Redesigning a helical minibinder against a thioesterase-domain protein

The target is a thioesterase domain-containing protein from Gammaproteobacteria, possibly one domain of a longer chain: MSDADSTAMALAEADARFAEGFPALVGLRFLHWQEGRVELAVTIRPELLNLGGVIHGGVLATLMDVAGACAGTWCPYPGRIRKAVTLSMTTTFTGQCSAGEIRAVGIRRAGGSRIYNSTMEVFDADNHLLAIGEGTFRLRSGSESADGVAIVEG
The binder is a 90-residue helical minibinder, and the starting design reads: MSEEAREIIDEELDEYIQSETFQEYFDNASEANRPYVAALAKLAVAKRIKNRLQAAYVRTGDHDYEKLAEEMSQVVRQARAEVRELLESR

Predicted structure:
Amino acid sequence: MSDADSTAMALAEADARFAEGFPALVGLRFLHWQEGRVELAVTIRPELLNLGGVIHGGVLATLMDVAGACAGTWCPYPGRIRKAVTLSMTTTFTGQCSAGEIRAVGIRRAGGSRIYNSTMEVFDADNHLLAIGEGTFRLRSGSESADGVAIVEG
Amino acid sequence: MSEEAREIIDEELDEYIQSETFQEYFDNASEANRPYVAALAKLAVAKRIKNRLQAAYVRTGDHDYEKLAEEMSQVVRQARAEVRELLESR
């Protein structure tokens, strides 16, 4: 299986997997995913704004949470996934935005076979920084393997 | 169909299927794997549309949203079955 096939299937699998629950409520999509790095996007809708009319900090934190975790769960194999849980994360809000597409970048920085650390940043469409942080994540049982685990049959 | 329902469907199609990102990775996939990628994309979009229409039904009580969400549930089931079949044939 070529690298292009691996990337295409991993992105499609991730988007299908994240098309439900809280990530789908926020409107989260994958722009790019490779070992150690992920890019996510959300298009701002009115229901994502806080009372002051700018993107809710919780939405930015959600993007960072998913980006930080996915930076360490790269799994290019069809029908297989790697899962992680967030142990902790920090978030510093550095900018405001009320419309357009925002983009989150997660990068795995350190760690071993079970626990890893990522940095996460969120930008507006003009590449102004909206939030920055770091997090610590733990791979769930079976996800320590790069091959991941089979997606539960439906 | 109401303007809100049409807006939901159009937004999800535009943000995913019409996106430069999707078109890039779909075009880079091998001919053998493009059906699998397409089935996953259909599943992703159908799930998003269904969930947003269900939320609109809960909020408004308008049965048009319930009917449309039910139609999307059928699309979700079809796409999920297609993904499973293509995966098993690999």

All structures and binding effects described here are computed; none has been measured.

The site lies mainly on helical segments near the start of the target chain, from Asp5 to Ala19, with neighbouring strand residues such as Arg29 and Leu31 and a separate loop at Pro78 and Gly79. It is mixed in character. Ala8, Met9, Leu11, Ala12, Ala16 and Ala19 offer small or greasy surface, while Asp5, Glu13, Asp15 and Glu20 carry negative charge.

The binder's helix 3 supplies most of the interface. Its Asn33 hydrogen-bonds to target Asp5, Leu40 lies against Ala12 and Glu13, and Lys47 forms a salt bridge with Glu20. Helix 2 adds Thr21 and Tyr25, helix 1 adds Glu15 and Tyr16, and Leu87 of helix 4 covers the Pro78 loop. Each mutant below is compared with the running best, which at first is the starting design.

The first mutant is p.Arg48Met/p.Arg84Phe. Arg48, on helix 3, rests against target Ala19 and its side chain hydrogen-bonds to the backbone of Leu28. Arg84, on helix 4, only grazes Gly154.

Predicted affinity is far lower, and the starting design remains the running best. Met48 touches Ala19 and Arg29, and Phe84 sits against Glu153. Methionine cannot replace arginine's hydrogen bond, which may contribute to the loss, but the pair does not show how much each replacement matters.

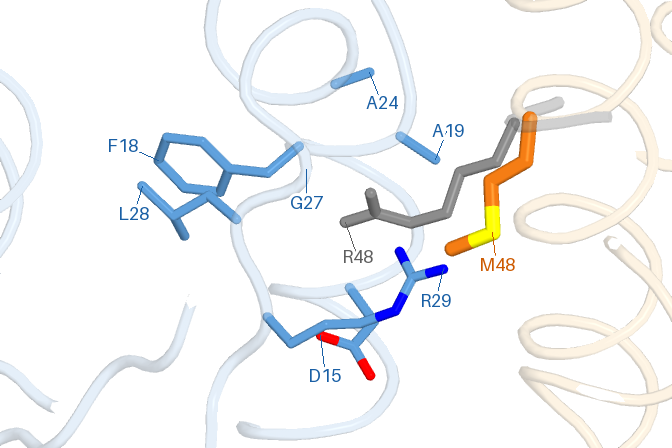
Close-up of p.Arg48Met, with the old side chain gray, the new one orange and target residues, including Ala19, Leu28 and Arg29, blue. In every panel, a dashed line is a polar contact in that particular model; the text counts only contacts that most of the models share.

Next comes p.Leu40Arg/p.Arg52Glu. Leu40 sits mid-helix 3 against target Ala12 and Glu13. Arg52, further along the same helix, lies near target Arg45, a like charge.

This mutant is a much poorer predicted binder, so the running best stays. The model does not settle on a reliable placement, leaving no new contacts to interpret. A long charged side chain may suit the surface at Ala12 badly, though the second replacement clouds the reading. Removing the like charges at position 52 does not rescue the pair.

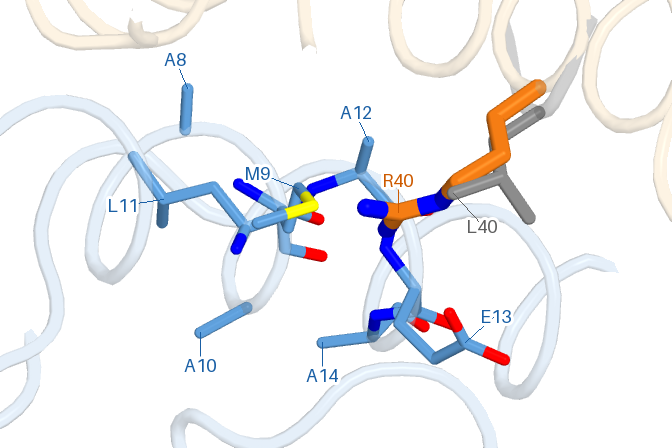
Close-up of p.Leu40Arg laid onto the earlier design's pose, with target Ala12 and Glu13 among the residues drawn.

The next mutant, p.Tyr25Met, changes a helix 2 residue whose ring lies against target Ala8, Leu11 and Ala12.

Predicted binding is essentially unchanged, and the running best is kept. Met25 touches the same three residues, so a flexible apolar side chain seems able to stand in for the ring. Elsewhere, Arg48 gains a salt bridge with Asp15, while Val37 loses its contact with Ala8 and Ala44 its contact with Asp15.

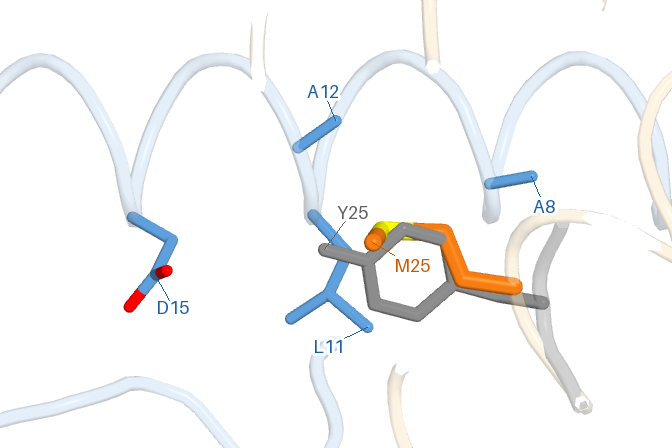
Close-up of p.Tyr25Met, with target Ala8, Leu11, Ala12 and Asp15 drawn.

Now helix 3 again, with p.Tyr36Trp. Tyr36 lies against target Met9 and Pro78, and its side chain hydrogen-bonds to Glu13.

Predicted binding is weaker, and the mutant is set aside. Trp36 still covers Met9 and Pro78 but no longer hydrogen-bonds to Glu13. Losing that polar link is a plausible reason: the larger ring system keeps the greasy contact without replacing the hydroxyl.

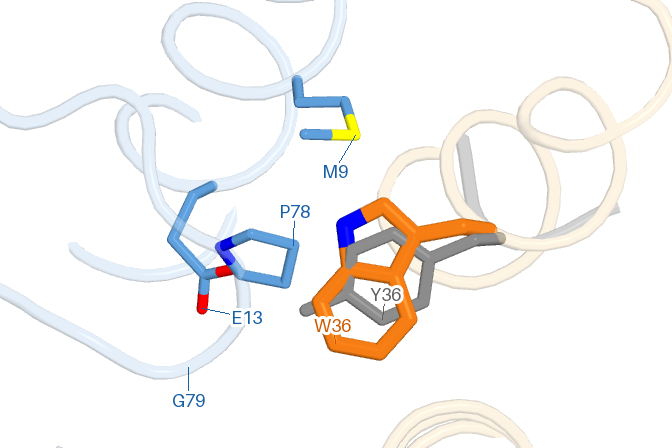
Close-up of p.Tyr36Trp beside target Met9, Glu13, Pro78 and Gly79.

The mutant p.Leu40Gln returns to the leucine that meets target Ala12 and Glu13, this time with a single replacement.

Predicted affinity falls by a large margin, and the running best does not change. Again the model gives no dependable placement. Glutamine is close to leucine in size but polar, so the likely cost is a poorer match to the apolar part of this surface.

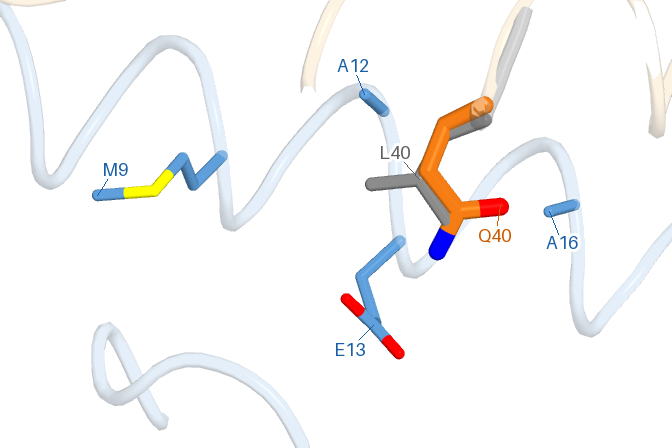
Close-up of p.Leu40Gln laid onto the earlier design's pose, with target Met9, Ala12, Glu13 and Ala16 drawn.

The mutant p.Leu40Met/p.Arg48Lys combines two helix 3 positions. Leu40 has the contacts just described; Arg48 touches Ala19 and hydrogen-bonds to the backbone of Leu28.

It is a far poorer predicted binder and is not carried forward. Met40 keeps both of leucine's contacts, and Lys48 still reaches Ala19 but loses the hydrogen bond at Leu28. That loss may matter, since lysine keeps the positive charge but not arginine's broader hydrogen-bonding group. The pair alone cannot divide the blame.

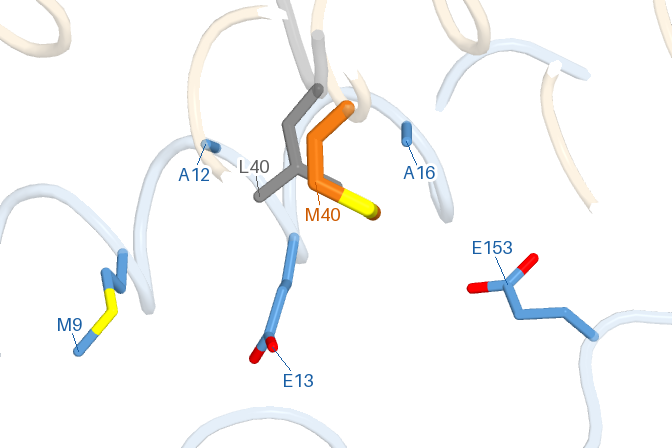
Close-up of p.Leu40Met from the double mutant, with target Met9, Ala12, Glu13, Ala16 and Glu153 drawn.

With p.Tyr36Phe, the ring that covers target Met9 and Pro78 stays, and only the hydroxyl is removed.

Predicted binding is greatly reduced, and the running best stands. Phe36 keeps the two greasy contacts and loses the hydrogen bond to Glu13, as tryptophan does. This strengthens the inference that the hydroxyl matters, although the contacts do not explain why phenylalanine fares worse than tryptophan. The shifts at Val37, Ala44 and Arg48 match those seen with p.Tyr25Met, where predicted binding holds steady, so they are a weak explanation.

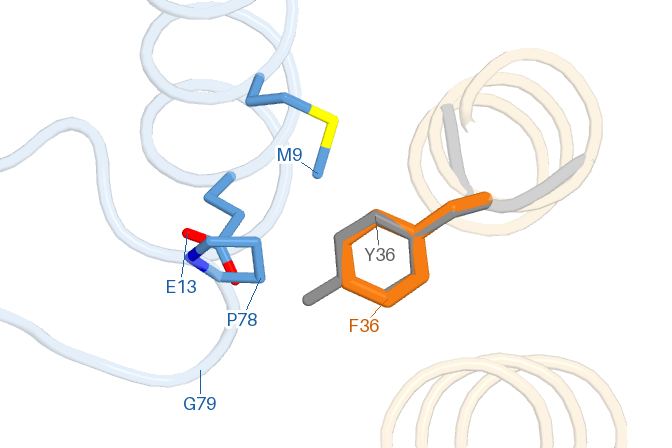
Close-up of p.Tyr36Phe, with target Met9, Glu13, Pro78 and Gly79 drawn.

The mutant p.Arg90Gln alters the binder's final residue, which rests against target Pro78.

Predicted binding is about the same, and the running best is retained. Gln90 also rests against Pro78, so arginine's charge appears to add little here. Tyr25 loses its contact with Ala12, without a visible penalty.

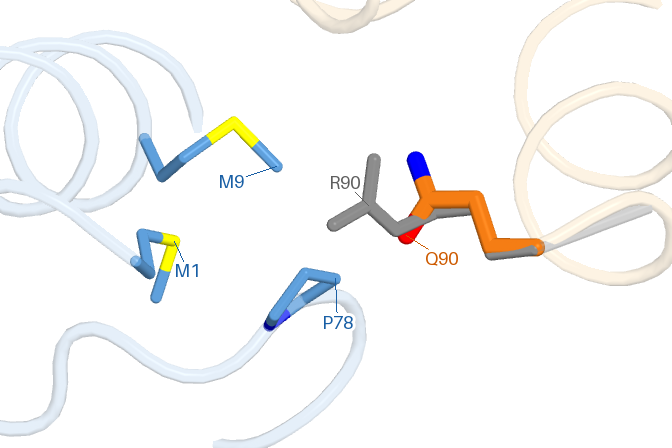
Close-up of p.Arg90Gln, with target Met1, Met9 and Pro78 drawn.

The single mutant p.Leu40Met separates one half of the earlier pair. Leu40 still lies against target Ala12 and Glu13.

Predicted affinity is lower, though not by the large margin of the pair, and the mutant is dropped. Met40 keeps the same contacts, so they do not explain the drop; leucine's more compact shape may simply fit better. The comparison also suggests that p.Arg48Lys adds a cost of its own.

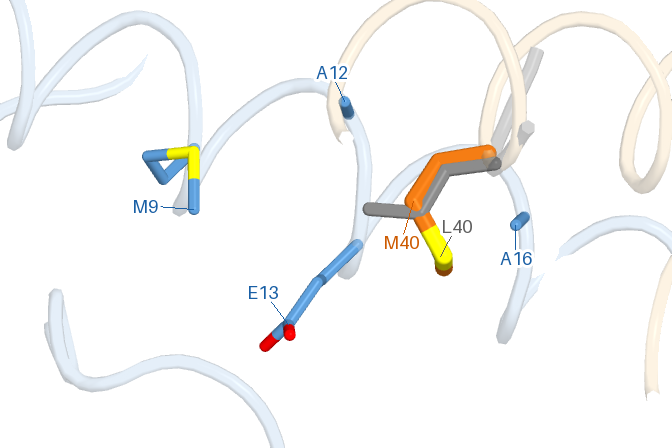
Close-up of p.Leu40Met as a single replacement, with target Met9, Ala12, Glu13 and Ala16 drawn.

The mutant p.Ala44Thr changes a small helix 3 residue that touches target Asp15 and Ala16.

Predicted binding is improved, and this mutant becomes the running best. Thr44 still touches Asp15, and its side chain now hydrogen-bonds to the backbone of Ala16. That extra polar contact is the likely source of the gain, and it comes even though Arg48 loses its contact with Ala19.

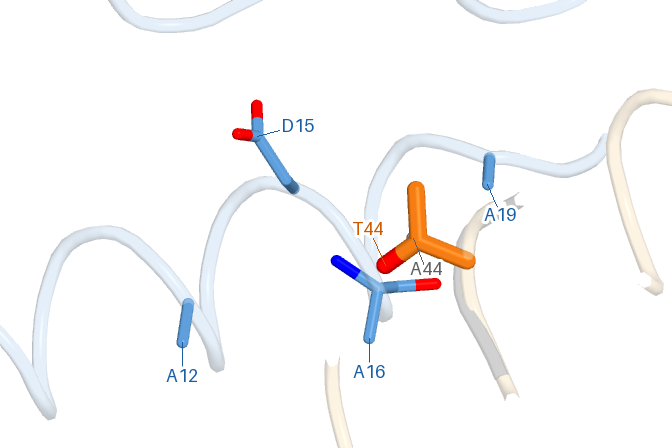
Close-up of p.Ala44Thr, with target Ala12, Asp15, Ala16 and Ala19 drawn.

On that background comes p.Thr21Arg/p.Asn51Gln. Thr21, on helix 2, lies against target Leu31. Asn51, on helix 3, hydrogen-bonds through its side chain to the backbone of Ala19.

The double mutant is a better predicted binder and replaces the running best. Arg21 forms a salt bridge with Asp15 and hydrogen-bonds to the backbone of Phe30, despite lying near Arg29, a like charge. Gln51 touches Glu20 and Gly21 and hydrogen-bonds to the latter's backbone. These new polar contacts plausibly outweigh Glu15's lost contacts with Arg29 and Thr43, but the two replacements cannot be credited separately.

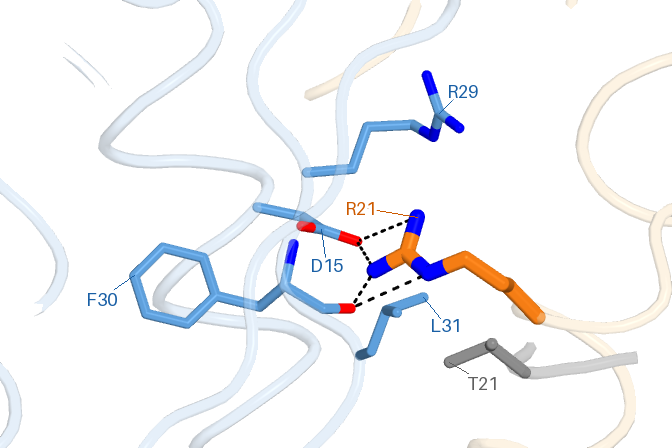
Close-up of p.Thr21Arg, with target Asp15, Arg29, Phe30 and Leu31 drawn.

The mutant p.Arg21His/p.Leu40His alters the newly introduced arginine, with its links to target Asp15 and Phe30, and the leucine beside Ala12 and Glu13.

Predicted binding is unchanged within the resolution of the comparison, and the running best stays. His21 loses the polar links and lies against Leu31, while His40 keeps leucine's contacts. Tyr36 gains a hydrogen bond to the backbone of Gly79, but Arg80 loses its salt bridge with Glu153. Gains and losses may offset each other; the pair does not reveal the effect of either histidine.

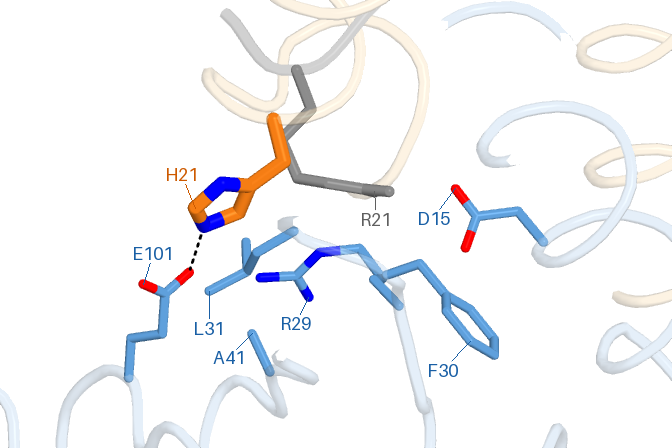
Close-up of p.Arg21His, with target Asp15, Arg29, Phe30, Leu31, Ala41 and Glu101 drawn.

On helix 1, p.Tyr16Phe removes a hydroxyl from a residue that, in the running best, is only marginally within reach of target Asp15.

Predicted binding is weaker, and the replacement is not kept. Phe16 has no lasting contact with the target, and Tyr25 loses its hydrogen bond to the backbone of Phe30. Phenylalanine cannot offer Asp15 a hydrogen bond, which may be part of the reason, but the original contact is too slight to make this firm.

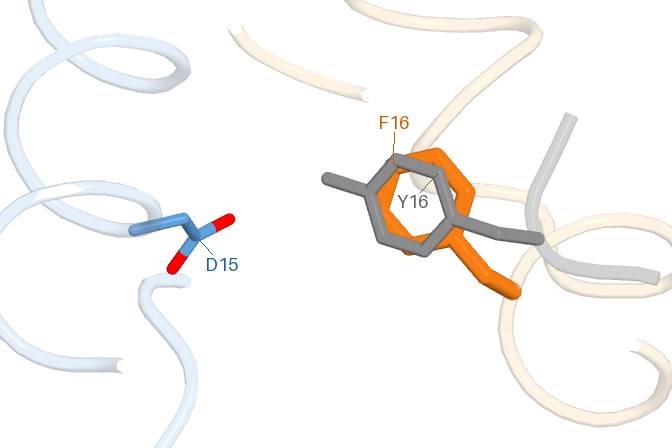
Close-up of p.Tyr16Phe beside target Asp15.

The mutant p.Gln23Arg/p.Tyr25Leu works on helix 2. Gln23 has no lasting contact with the target. Tyr25 now touches Leu11, Ala12 and Asp15, and hydrogen-bonds to Asp15 and to the backbone of Phe30.

Predicted affinity is higher, and the mutant becomes the running best. Leu25 keeps Leu11 and Ala12 but gives up the polar links; Arg23 still finds no lasting contact, and Tyr16 now rests against Asp15. Leucine suits the apolar patch, yet the contacts do not fully explain the gain or show which replacement brings it.

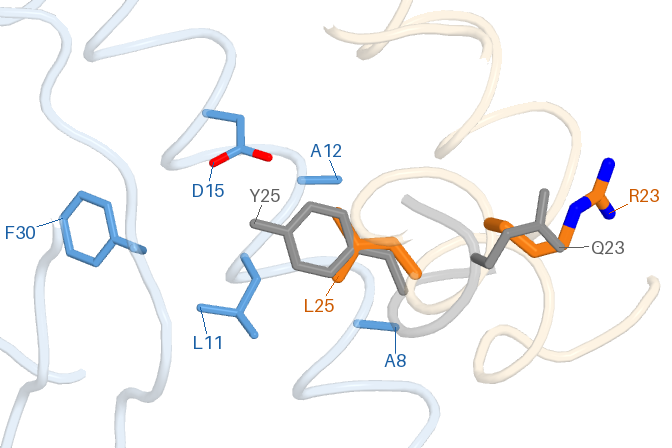
Close-up of p.Gln23Arg/p.Tyr25Leu, with target Ala8, Leu11, Ala12, Asp15 and Phe30 drawn.

The mutant p.Ala81Arg places a long, charged side chain on helix 4, where the alanine has no lasting contact with the target.

Predicted binding is about the same, and the running best stands. Arg81 finds no lasting contact either, which fits the absence of a clear effect.

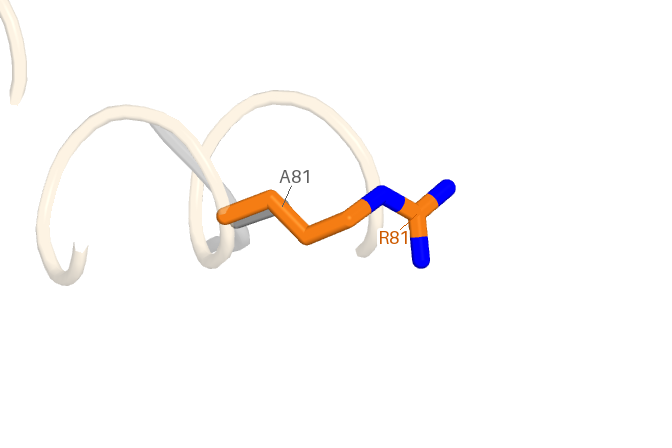
Close-up of p.Ala81Arg, where no target residue is close enough to be drawn.

The overall best is therefore the starting design carrying p.Thr21Arg/p.Gln23Arg/p.Tyr25Leu/p.Ala44Thr/p.Asn51Gln, and its predicted binding is far stronger than the start's: MSEEAREIIDEELDEYIQSERFRELFDNASEANRPYVAALAKLTVAKRIKQRLQAAYVRTGDHDYEKLAEEMSQVVRQARAEVRELLESR

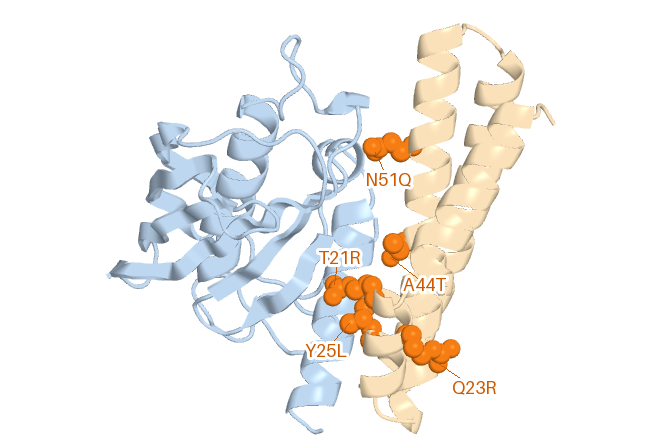
The whole final complex, with the target pale blue, the binder pale orange and the side chains that differ from the start shown as orange spheres.

What does this target want from a binder? The predictions favor a helix 3 that combines greasy and polar contacts. Position 36 needs an aromatic ring with a hydroxyl: tyrosine covers Met9 and reaches Glu13, whereas phenylalanine and tryptophan both lose that hydrogen bond and fare worse. Position 40 favors leucine against Ala12 and Glu13. Methionine is worse and glutamine much worse; arginine does badly in a pair, while histidine is tolerated in another pair, so not every polar group is excluded.

At position 44, threonine is favored over alanine, probably for its link to the backbone of Ala16. At position 48, arginine looks worth keeping, although both of its replacements were tried in pairs. Lys47, which pairs with Glu20, and Asn33 and Ser30, which hold Asp5, also belong to the modelled interface, but they are untested.

On helix 2, position 25 suits an apolar side chain facing Leu11 and Ala12. Methionine matches tyrosine in the starting design, and leucine is part of an improved pair. Arginine at 21, facing Asp15, and glutamine at 51, near Glu20 and Gly21, arrive together in another improved pair, so their separate values remain open. Tyrosine is favored over phenylalanine at 16.

The predictions advise against trading away polar groups that reach Glu13 or the backbone of Leu28, even when the greasy contacts survive. They also suggest little return from changing Arg90 to glutamine or adding charge at position 81, where the side chain does not reach the target.